The target was a TTHB210-like domain-containing protein from Cytophagales, and the sequence used may represent just one domain of it. Its binding site brought together strands, a short stretch of helix and several loops, with many methionines and prolines among the residues on offer.

The target sequence was: MKNLWLCVSLALLLGACAKDDANQPSTQTAPAVAIGNGKANTWVNLDGQGNPTAMGFTLSKGALDQLPATLPGTDFMLALPDAATQKTPFRHVMINWNPLGHEPAGIYDVPHFDFHFYMMPMAEVMQIPPYAVNPTGFDKVPAAAYLPTGYVKNPGGVPAMGAHWTDVSSPELHGQPFTETFIYGSYNSHVTFWEPMVALSYLRTNPTLEQDIKQPAQYETPGYYPTHFSILAKADGSYDVSLSNFVKR

The starting binder, a nanobody of 123 residues, was: QVQLQESGGGLVQAGGSLRLTCALSERIRSFNAMGWFRQPPGKEREFVASLIWKFGVKHYTDSVKGRFTISRDNAENTLYLQMNSLKTEDTAVYYCAASRSFRGWSEDDYGYWGQGTQVTVSS

Co-folded model of the target and the binder:
Amino acid sequence: MKNLWLCVSLALLLGACAKDDANQPSTQTAPAVAIGNGKANTWVNLDGQGNPTAMGFTLSKGALDQLPATLPGTDFMLALPDAATQKTPFRHVMINWNPLGHEPAGIYDVPHFDFHFYMMPMAEVMQIPPYAVNPTGFDKVPAAAYLPTGYVKNPGGVPAMGAHWTDVSSPELHGQPFTETFIYGSYNSHVTFWEPMVALSYLRTNPTLEQDIKQPAQYETPGYYPTHFSILAKADGSYDVSLSNFVKR
Amino acid sequence: QVQLQESGGGLVQAGGSLRLTCALSERIRSFNAMGWFRQPPGKEREFVASLIWKFGVKHYTDSVKGRFTISRDNAENTLYLQMNSLKTEDTAVYYCAASRSFRGWSEDDYGYWGQGTQVTVSS
């Protein structure tokens, strides 16, 4: 009686092990970084061929609580999993917490996050000087095919970041309250980041946001590029900020 | 309550050297950018140097390049400014600063400041 039970148990274990192989969907995660009373970490979802289907980061329960009030703000640098950096143009994520927001007044001067998905090595980003020191680096624009229709460059630029491109159709530019917007970034004639910006007050409504990312006609660097942006408040009190619907370009 | 305390200032002849030290009350690794500023007599405070910790990126104002070196010691929890080949134009109150942002160029990038230390360069 005991030996029959052991034989049945062994057969079940062997059968279960034989079913997992390399063509299953999977998720890679990167180490978490403390933020507020919680943490944030990046992830990438892969299909059975190891190609990205979604990427982004999770803000854990508590991540929006006890955010630093220190001006000018706090930056959180998140590594990306290897599969994301190997298959996509993205190199890292920077979460910028802006406790009083930033310019322009009356639009973005509220507590909010900037979510930078950088396509440029962080060491190079950190060497970007103030506009007055190197205006040419900010004023060299990418070829028009590398930017979506309806995006216009803001004057000047931000050190350790780049020049910002604003969607002229975005509701907060037309008298609506700021909730979220999607920024393109450039430096030295290259698109160097995508930057969703999200008001803290909007995140606290526990949103489900789903929208298409306005696409350029072409991408300068071949790779997998996402076409969809989402923010999902989850039942466990966490938030997923996601880029998905990847296309190979 | 983060505190920054400068030391190492004083009187020095032109061509001489000084090493400024900034002691931090919080772990130096908890800051992303650190910098030195100076206020010359009768002038506004101006940027001197910064260090972006994670990548060892250093910035200097043009007038101090090749003469000043910013560095930090994580074990001693200190920031340094080595000032060589000092000129009378370097006379100022020197301030250390720290930031939780990765920007390290202007006063607006920094949220934590020391009290300052006087440097006087005589001819």

Residues are numbered sequentially along each chain, without an antibody numbering scheme. All structures and outcomes described here were model predictions, and experiments might show different effects on binding.

In the starting complex, the binder's CDR2 lay against the target helix around Met126 and reached the strand residue Met77. CDR3 ran past the target strand at Thr74 and Asp75, and its Trp105 rested on the target's Pro129, Pro130 and Pro159. Each variant carried one new mutation and was compared with the parent, meaning the best design up to that point.

The first variant was N32F, in CDR1, where Asn32 formed a hydrogen bond to the backbone of the target's Asp75. It scored far below the parent, and Asn32 was kept. No reliable binding pose emerged, so there were no new contacts to inspect. Phenylalanine is much larger than asparagine and lacks its hydrogen-bonding amide, and either difference could have mattered so close to the target's backbone.

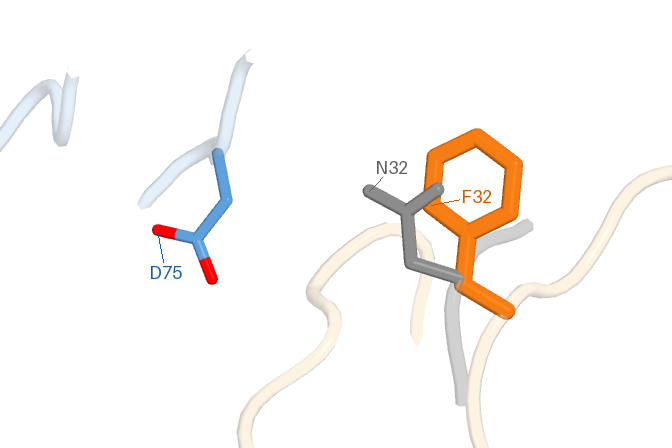
N32F is shown beside the target's Asp75, with the old side chain in gray, the new one in orange and the target in blue. Dashes in these pictures mark polar contacts in a single prediction; the text counts only contacts that most of the models share.

D108F changed a CDR3 aspartate that only grazed the target's Pro72. This variant scored below the parent and was set aside. The phenylalanine made no more than the same glancing contact. Aromatic rings often pack well against proline, but this one apparently found little to cover, and the contacts did not account for the decline.

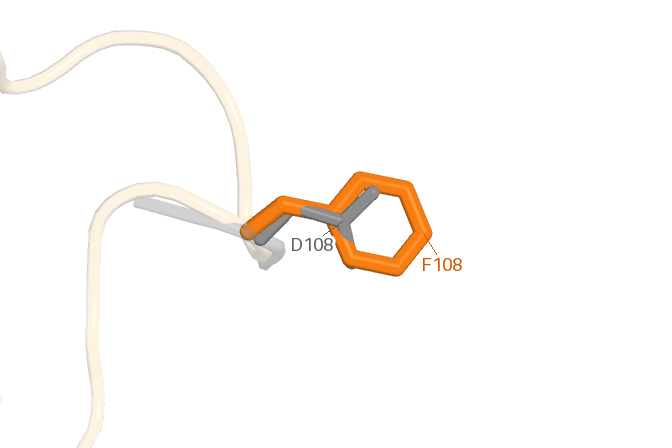
D108F is shown in close-up, with no target residue near enough to be drawn.

In CDR2, V57I lengthened a side chain that packed against Met126 and Gln127 of the target helix. The variant scored about level with the parent, so valine stayed. Isoleucine touched the same target residues, while the binder's Ile52 lost its contact with Met126. The extra carbon seemed to be tolerated without adding anything useful.

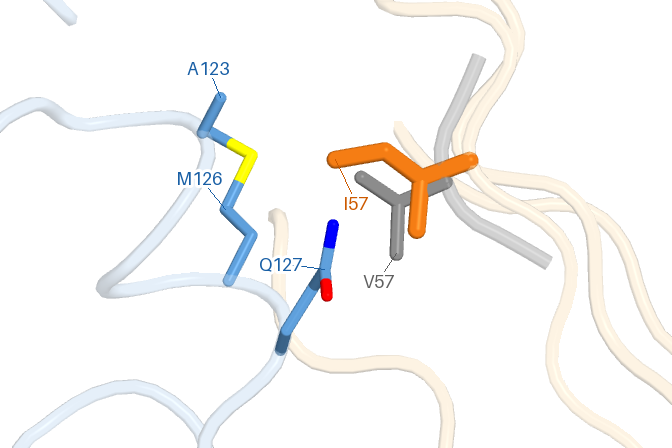
V57I is shown with the target's Ala123, Met126 and Gln127.

S106E altered a CDR3 serine that had no lasting contact with the target. It scored above the parent and was carried forward. Glu106 packed against the target's Pro130, and the neighboring binder residue Trp105 gained a hydrogen bond to the backbone of the target's Ile128. The binder's Arg100 also reached the target's Thr70, while its Phe55 lost contact with the target's Ala123. Glutamate's methylene groups can pack against a proline ring while its charged tip stays in water, so the added reach probably helped, perhaps by settling this part of the loop.

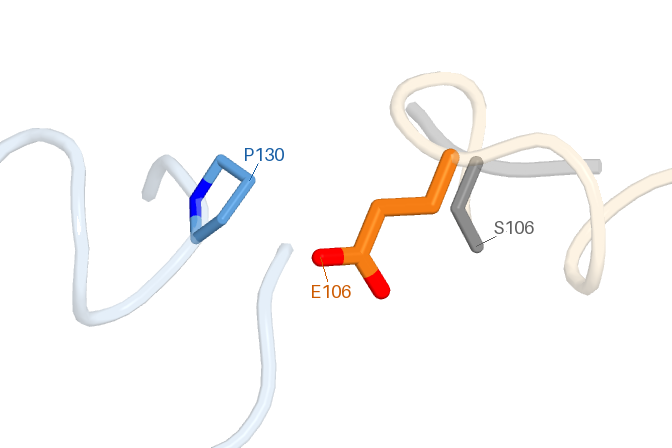
S106E is shown next to the target's Pro130.

R100L replaced a CDR3 arginine that lay against the target's Thr70 and Thr74 and shared a backbone-to-backbone hydrogen bond with its Asp75. The variant scored above the parent, and S106E+R100L became the new parent. Leucine preserved all of these interactions. The binder's Ser101 gained a hydrogen bond to the target's Asp75, while its Lys54 came away from the target's Met77. Arginine had apparently been serving mainly as a packing surface, and leucine could cover the threonines with less flexibility and no charge to accommodate.

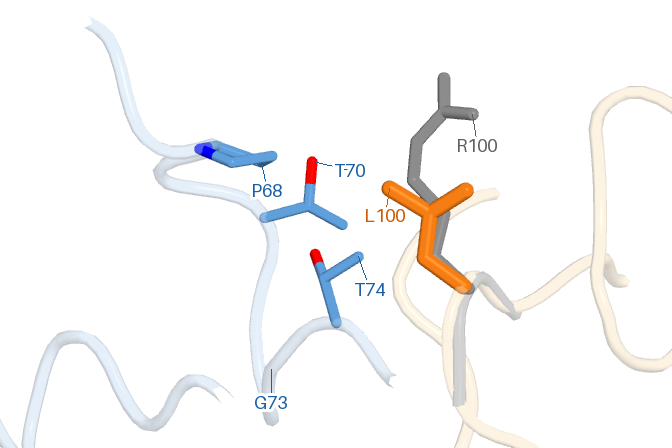
R100L is shown among the target's Pro68, Thr70, Gly73 and Thr74.

R103T shortened another CDR3 arginine, which rested on Ala160 in a target loop. This variant scored below the parent, and the arginine remained. Threonine touched the target's Pro159 instead. Elsewhere, the binder's His59 lost its packing against the target's Gln127, as did its Trp105 against the target's Ile128. A short, branched side chain may have been unable to lie along this loop as arginine did, shifting other parts of the interface.

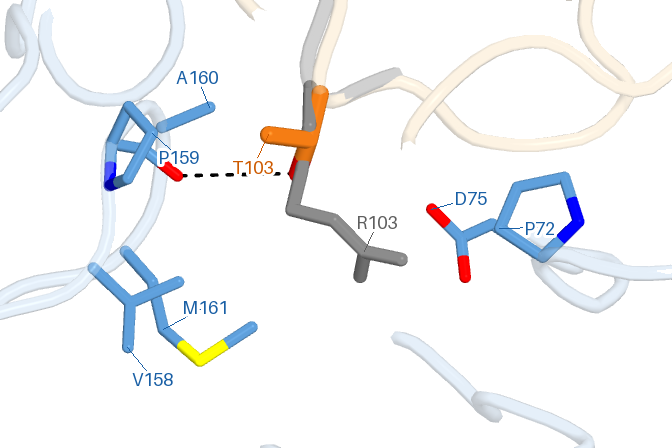
R103T is shown with the target's Pro72, Asp75, Val158, Pro159, Ala160 and Met161.

N32H returned to the CDR1 asparagine that bonded to the backbone of the target's Asp75. It scored below the parent and was not retained. Histidine kept the hydrogen bond and also packed against Asp75. However, the binder's His59 and Trp105 lost their packing on the target's Gln127 and Ile128, respectively, and its Tyr112 lost a hydrogen bond to the target's Thr70. Taken with N32F, this suggested that the position needed to be small as well as polar, since even a ring capable of hydrogen bonding seemed to disturb the fit.

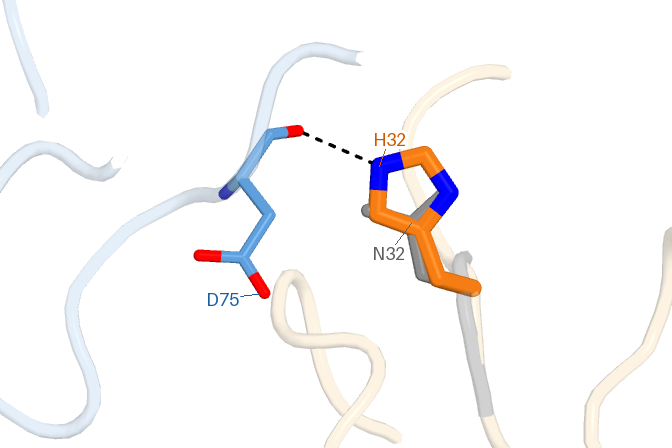
N32H is shown beside the target's Asp75.

V57K put a lysine in place of the CDR2 valine, which in this parent packed against the target's Met126. The variant scored below the parent, leaving valine in place. Lysine touched the target's Gln127 but no longer covered Met126. Valine and isoleucine had both kept that methionine contact, so a branched, nonpolar side chain probably suited this spot better than a long, charged one.

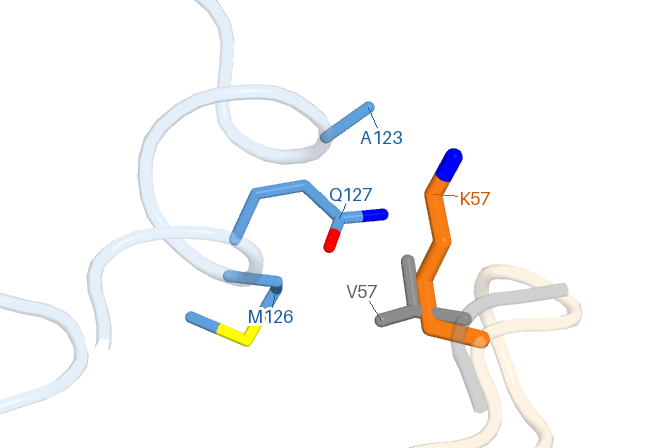
V57K is shown with the target's Ala123, Met126 and Gln127.

F102H changed a CDR3 phenylalanine whose side chain lay against the target's Asp75, Met77, Met94 and Met126, and whose backbone bonded to Asp75. It scored far below the parent and was dropped. The prediction no longer settled on a trustworthy pose. Methionine side chains pack well around a nonpolar aromatic ring, whereas histidine is smaller and has nitrogens that need hydrogen-bonding partners. The likely cost was poorer filling of the methionine cluster together with burial of those polar atoms.

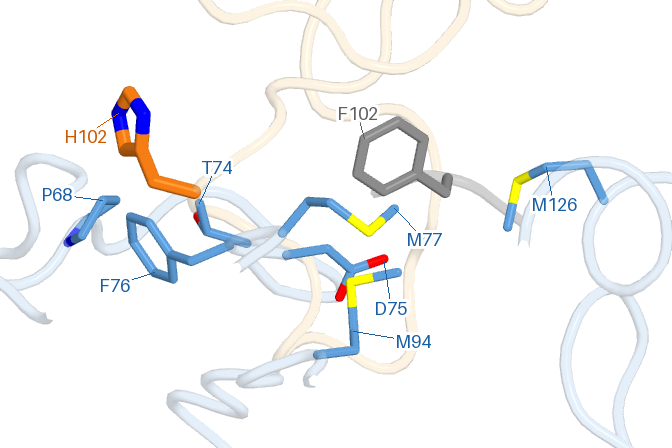
F102H is laid onto the parent's pose, among the target's Pro68, Thr74, Asp75, Phe76, Met77, Met94 and Met126.

L100D replaced the CDR3 leucine that covered the target's Thr70 and Thr74 and paired through its backbone with the target's Asp75. This variant scored far below the parent, so leucine stayed. Aspartate kept the backbone bond but packed on neither threonine. The binder's Trp105 lost both its hydrogen bond and its packing with the target's Ile128, and its Tyr112 lost the bond to Thr70, although its Val57 regained the target's Gln127. Aspartate offers little nonpolar surface, and its negative charge may have been unwelcome near the target's Asp75.

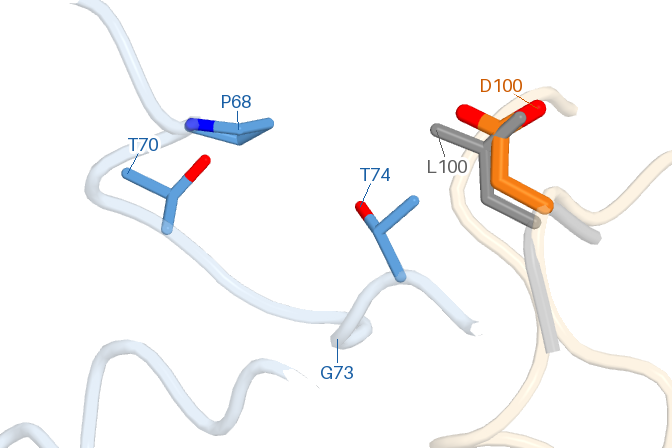
L100D is shown among the target's Pro68, Thr70, Gly73 and Thr74.

D109Y changed a CDR3 aspartate that made only slight contact with the target's Pro72. The variant scored above the parent, which now became S106E+R100L+D109Y. The tyrosine itself still just brushed Pro72, and the contact changes lay elsewhere. The binder's Tyr112 gave up its hydrogen bond and packing with the target's Thr70 and packed against Leu71 instead. Its Glu106 reached the target's Pro159 and its Val57 touched the target's Gln127, while its Trp105 stopped packing on Ile128. The benefit was probably indirect, perhaps through the shape of CDR3, but the contacts did not establish a cause.

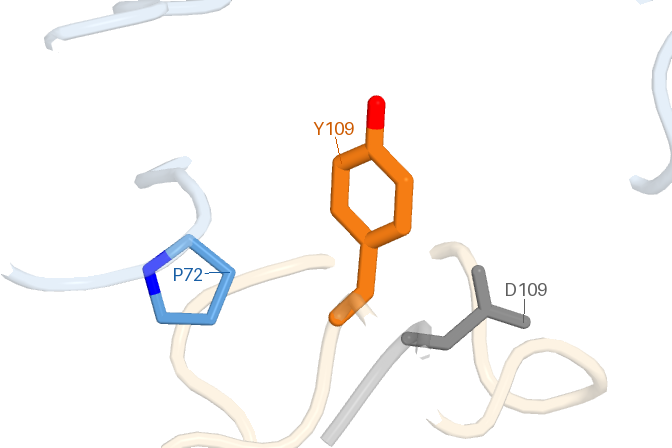
D109Y is shown near the target's Pro72.

L100G removed the side chain of the CDR3 leucine, which now packed on the target's Thr74 and still shared a backbone bond with its Asp75. It scored below the parent and was discarded. The backbone bond survived, but the Thr74 contact disappeared, as did the packing of the binder's Tyr112 on the target's Leu71. Every residue tried at position 100 made that backbone bond, so the differences probably came from the side chain. Leucine packed without a charge, arginine packed with one, glycine could not pack, and aspartate combined lost packing with a negative charge.

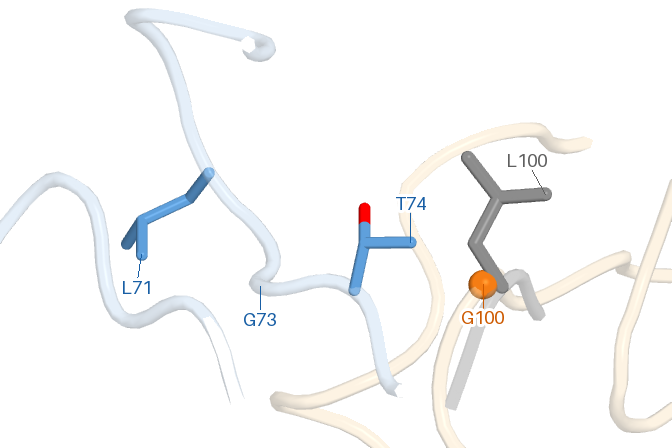
L100G is shown with the target's Leu71, Gly73 and Thr74.

Y112A trimmed the CDR3 tyrosine that rested against the target's Leu71. This variant scored far below the parent, and tyrosine was retained. Alanine made no persistent contact with the target. The loss of nonpolar packing was a plausible cause, though the size of the drop suggested that the ring might also have supported CDR3 itself.

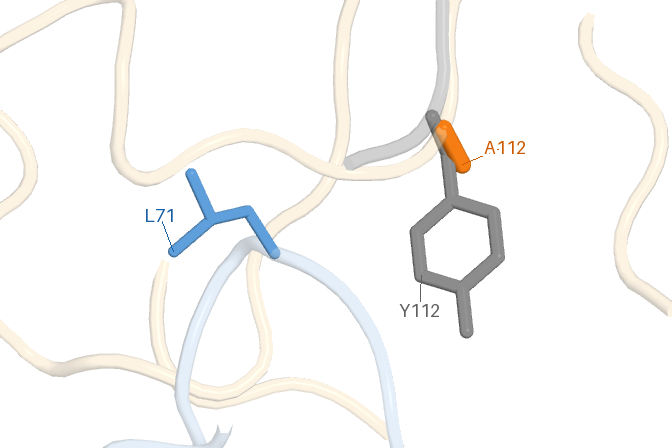
Y112A is shown beside the target's Leu71.

Y112R placed an arginine at the same binder position, again replacing the ring that lay on the target's Leu71. It scored below the parent, which was therefore unchanged. Like alanine, arginine failed to hold a contact with the target. Its milder penalty may have reflected a long side chain partly filling the space, without matching tyrosine's flat surface against leucine.

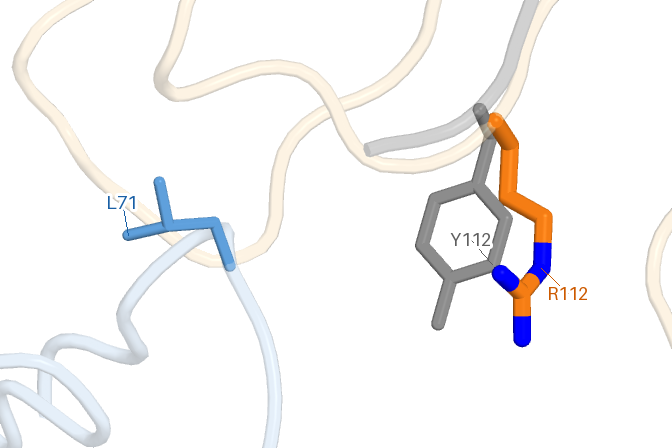
Y112R is shown beside the target's Leu71.

The best design overall was S106E+R100L+D109Y. It scored far above the starting nanobody, and its interface was predicted with confidence.

Its sequence was: QVQLQESGGGLVQAGGSLRLTCALSERIRSFNAMGWFRQPPGKEREFVASLIWKFGVKHYTDSVKGRFTISRDNAENTLYLQMNSLKTEDTAVYYCAASLSFRGWEEDYYGYWGQGTQVTVSS

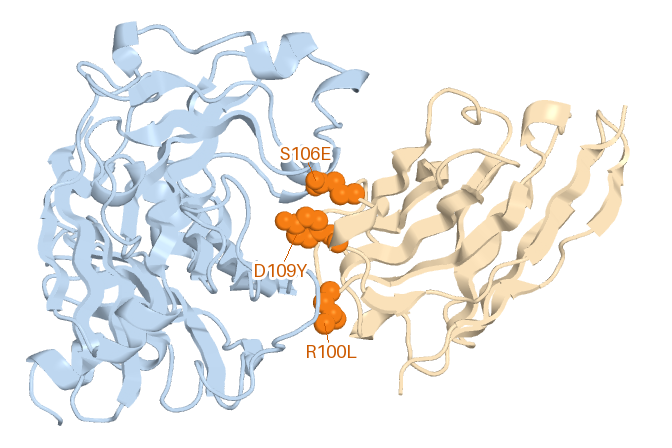
The whole final complex is shown with the target in pale blue, the binder in pale orange and the side chains that differ from the start as orange spheres.

The predictions favored a binder that covered the target's methionines with nonpolar side chains while hydrogen bonding along the strand at Asp75. The binder's Phe102 sat among the target's Met77, Met94 and Met126, and its Val57, for which isoleucine served about equally well, covered Met126. At the strand, the binder did best with a small, polar Asn32 and with a nonpolar Leu100 against the target's Thr74, supported by a hydrogen bond from its Ser101. The binder's Ile52, Phe55 and His59 on the target helix, and its Trp105 on the target's prolines, also carried the modelled interface, although no substitutions tested them.

Around the edges, the predictions preferred the binder's aromatic Tyr112 against the target's Leu71, the reach of its Arg103 and Glu106 toward the proline-rich loops, and tyrosine at binder position 109, apparently for indirect reasons. The binder changes to avoid were rings at position 32, lysine at 57, aspartate or glycine at 100, a polar ring at 102, threonine at 103, phenylalanine at 108 and loss of the aromatic ring at 112.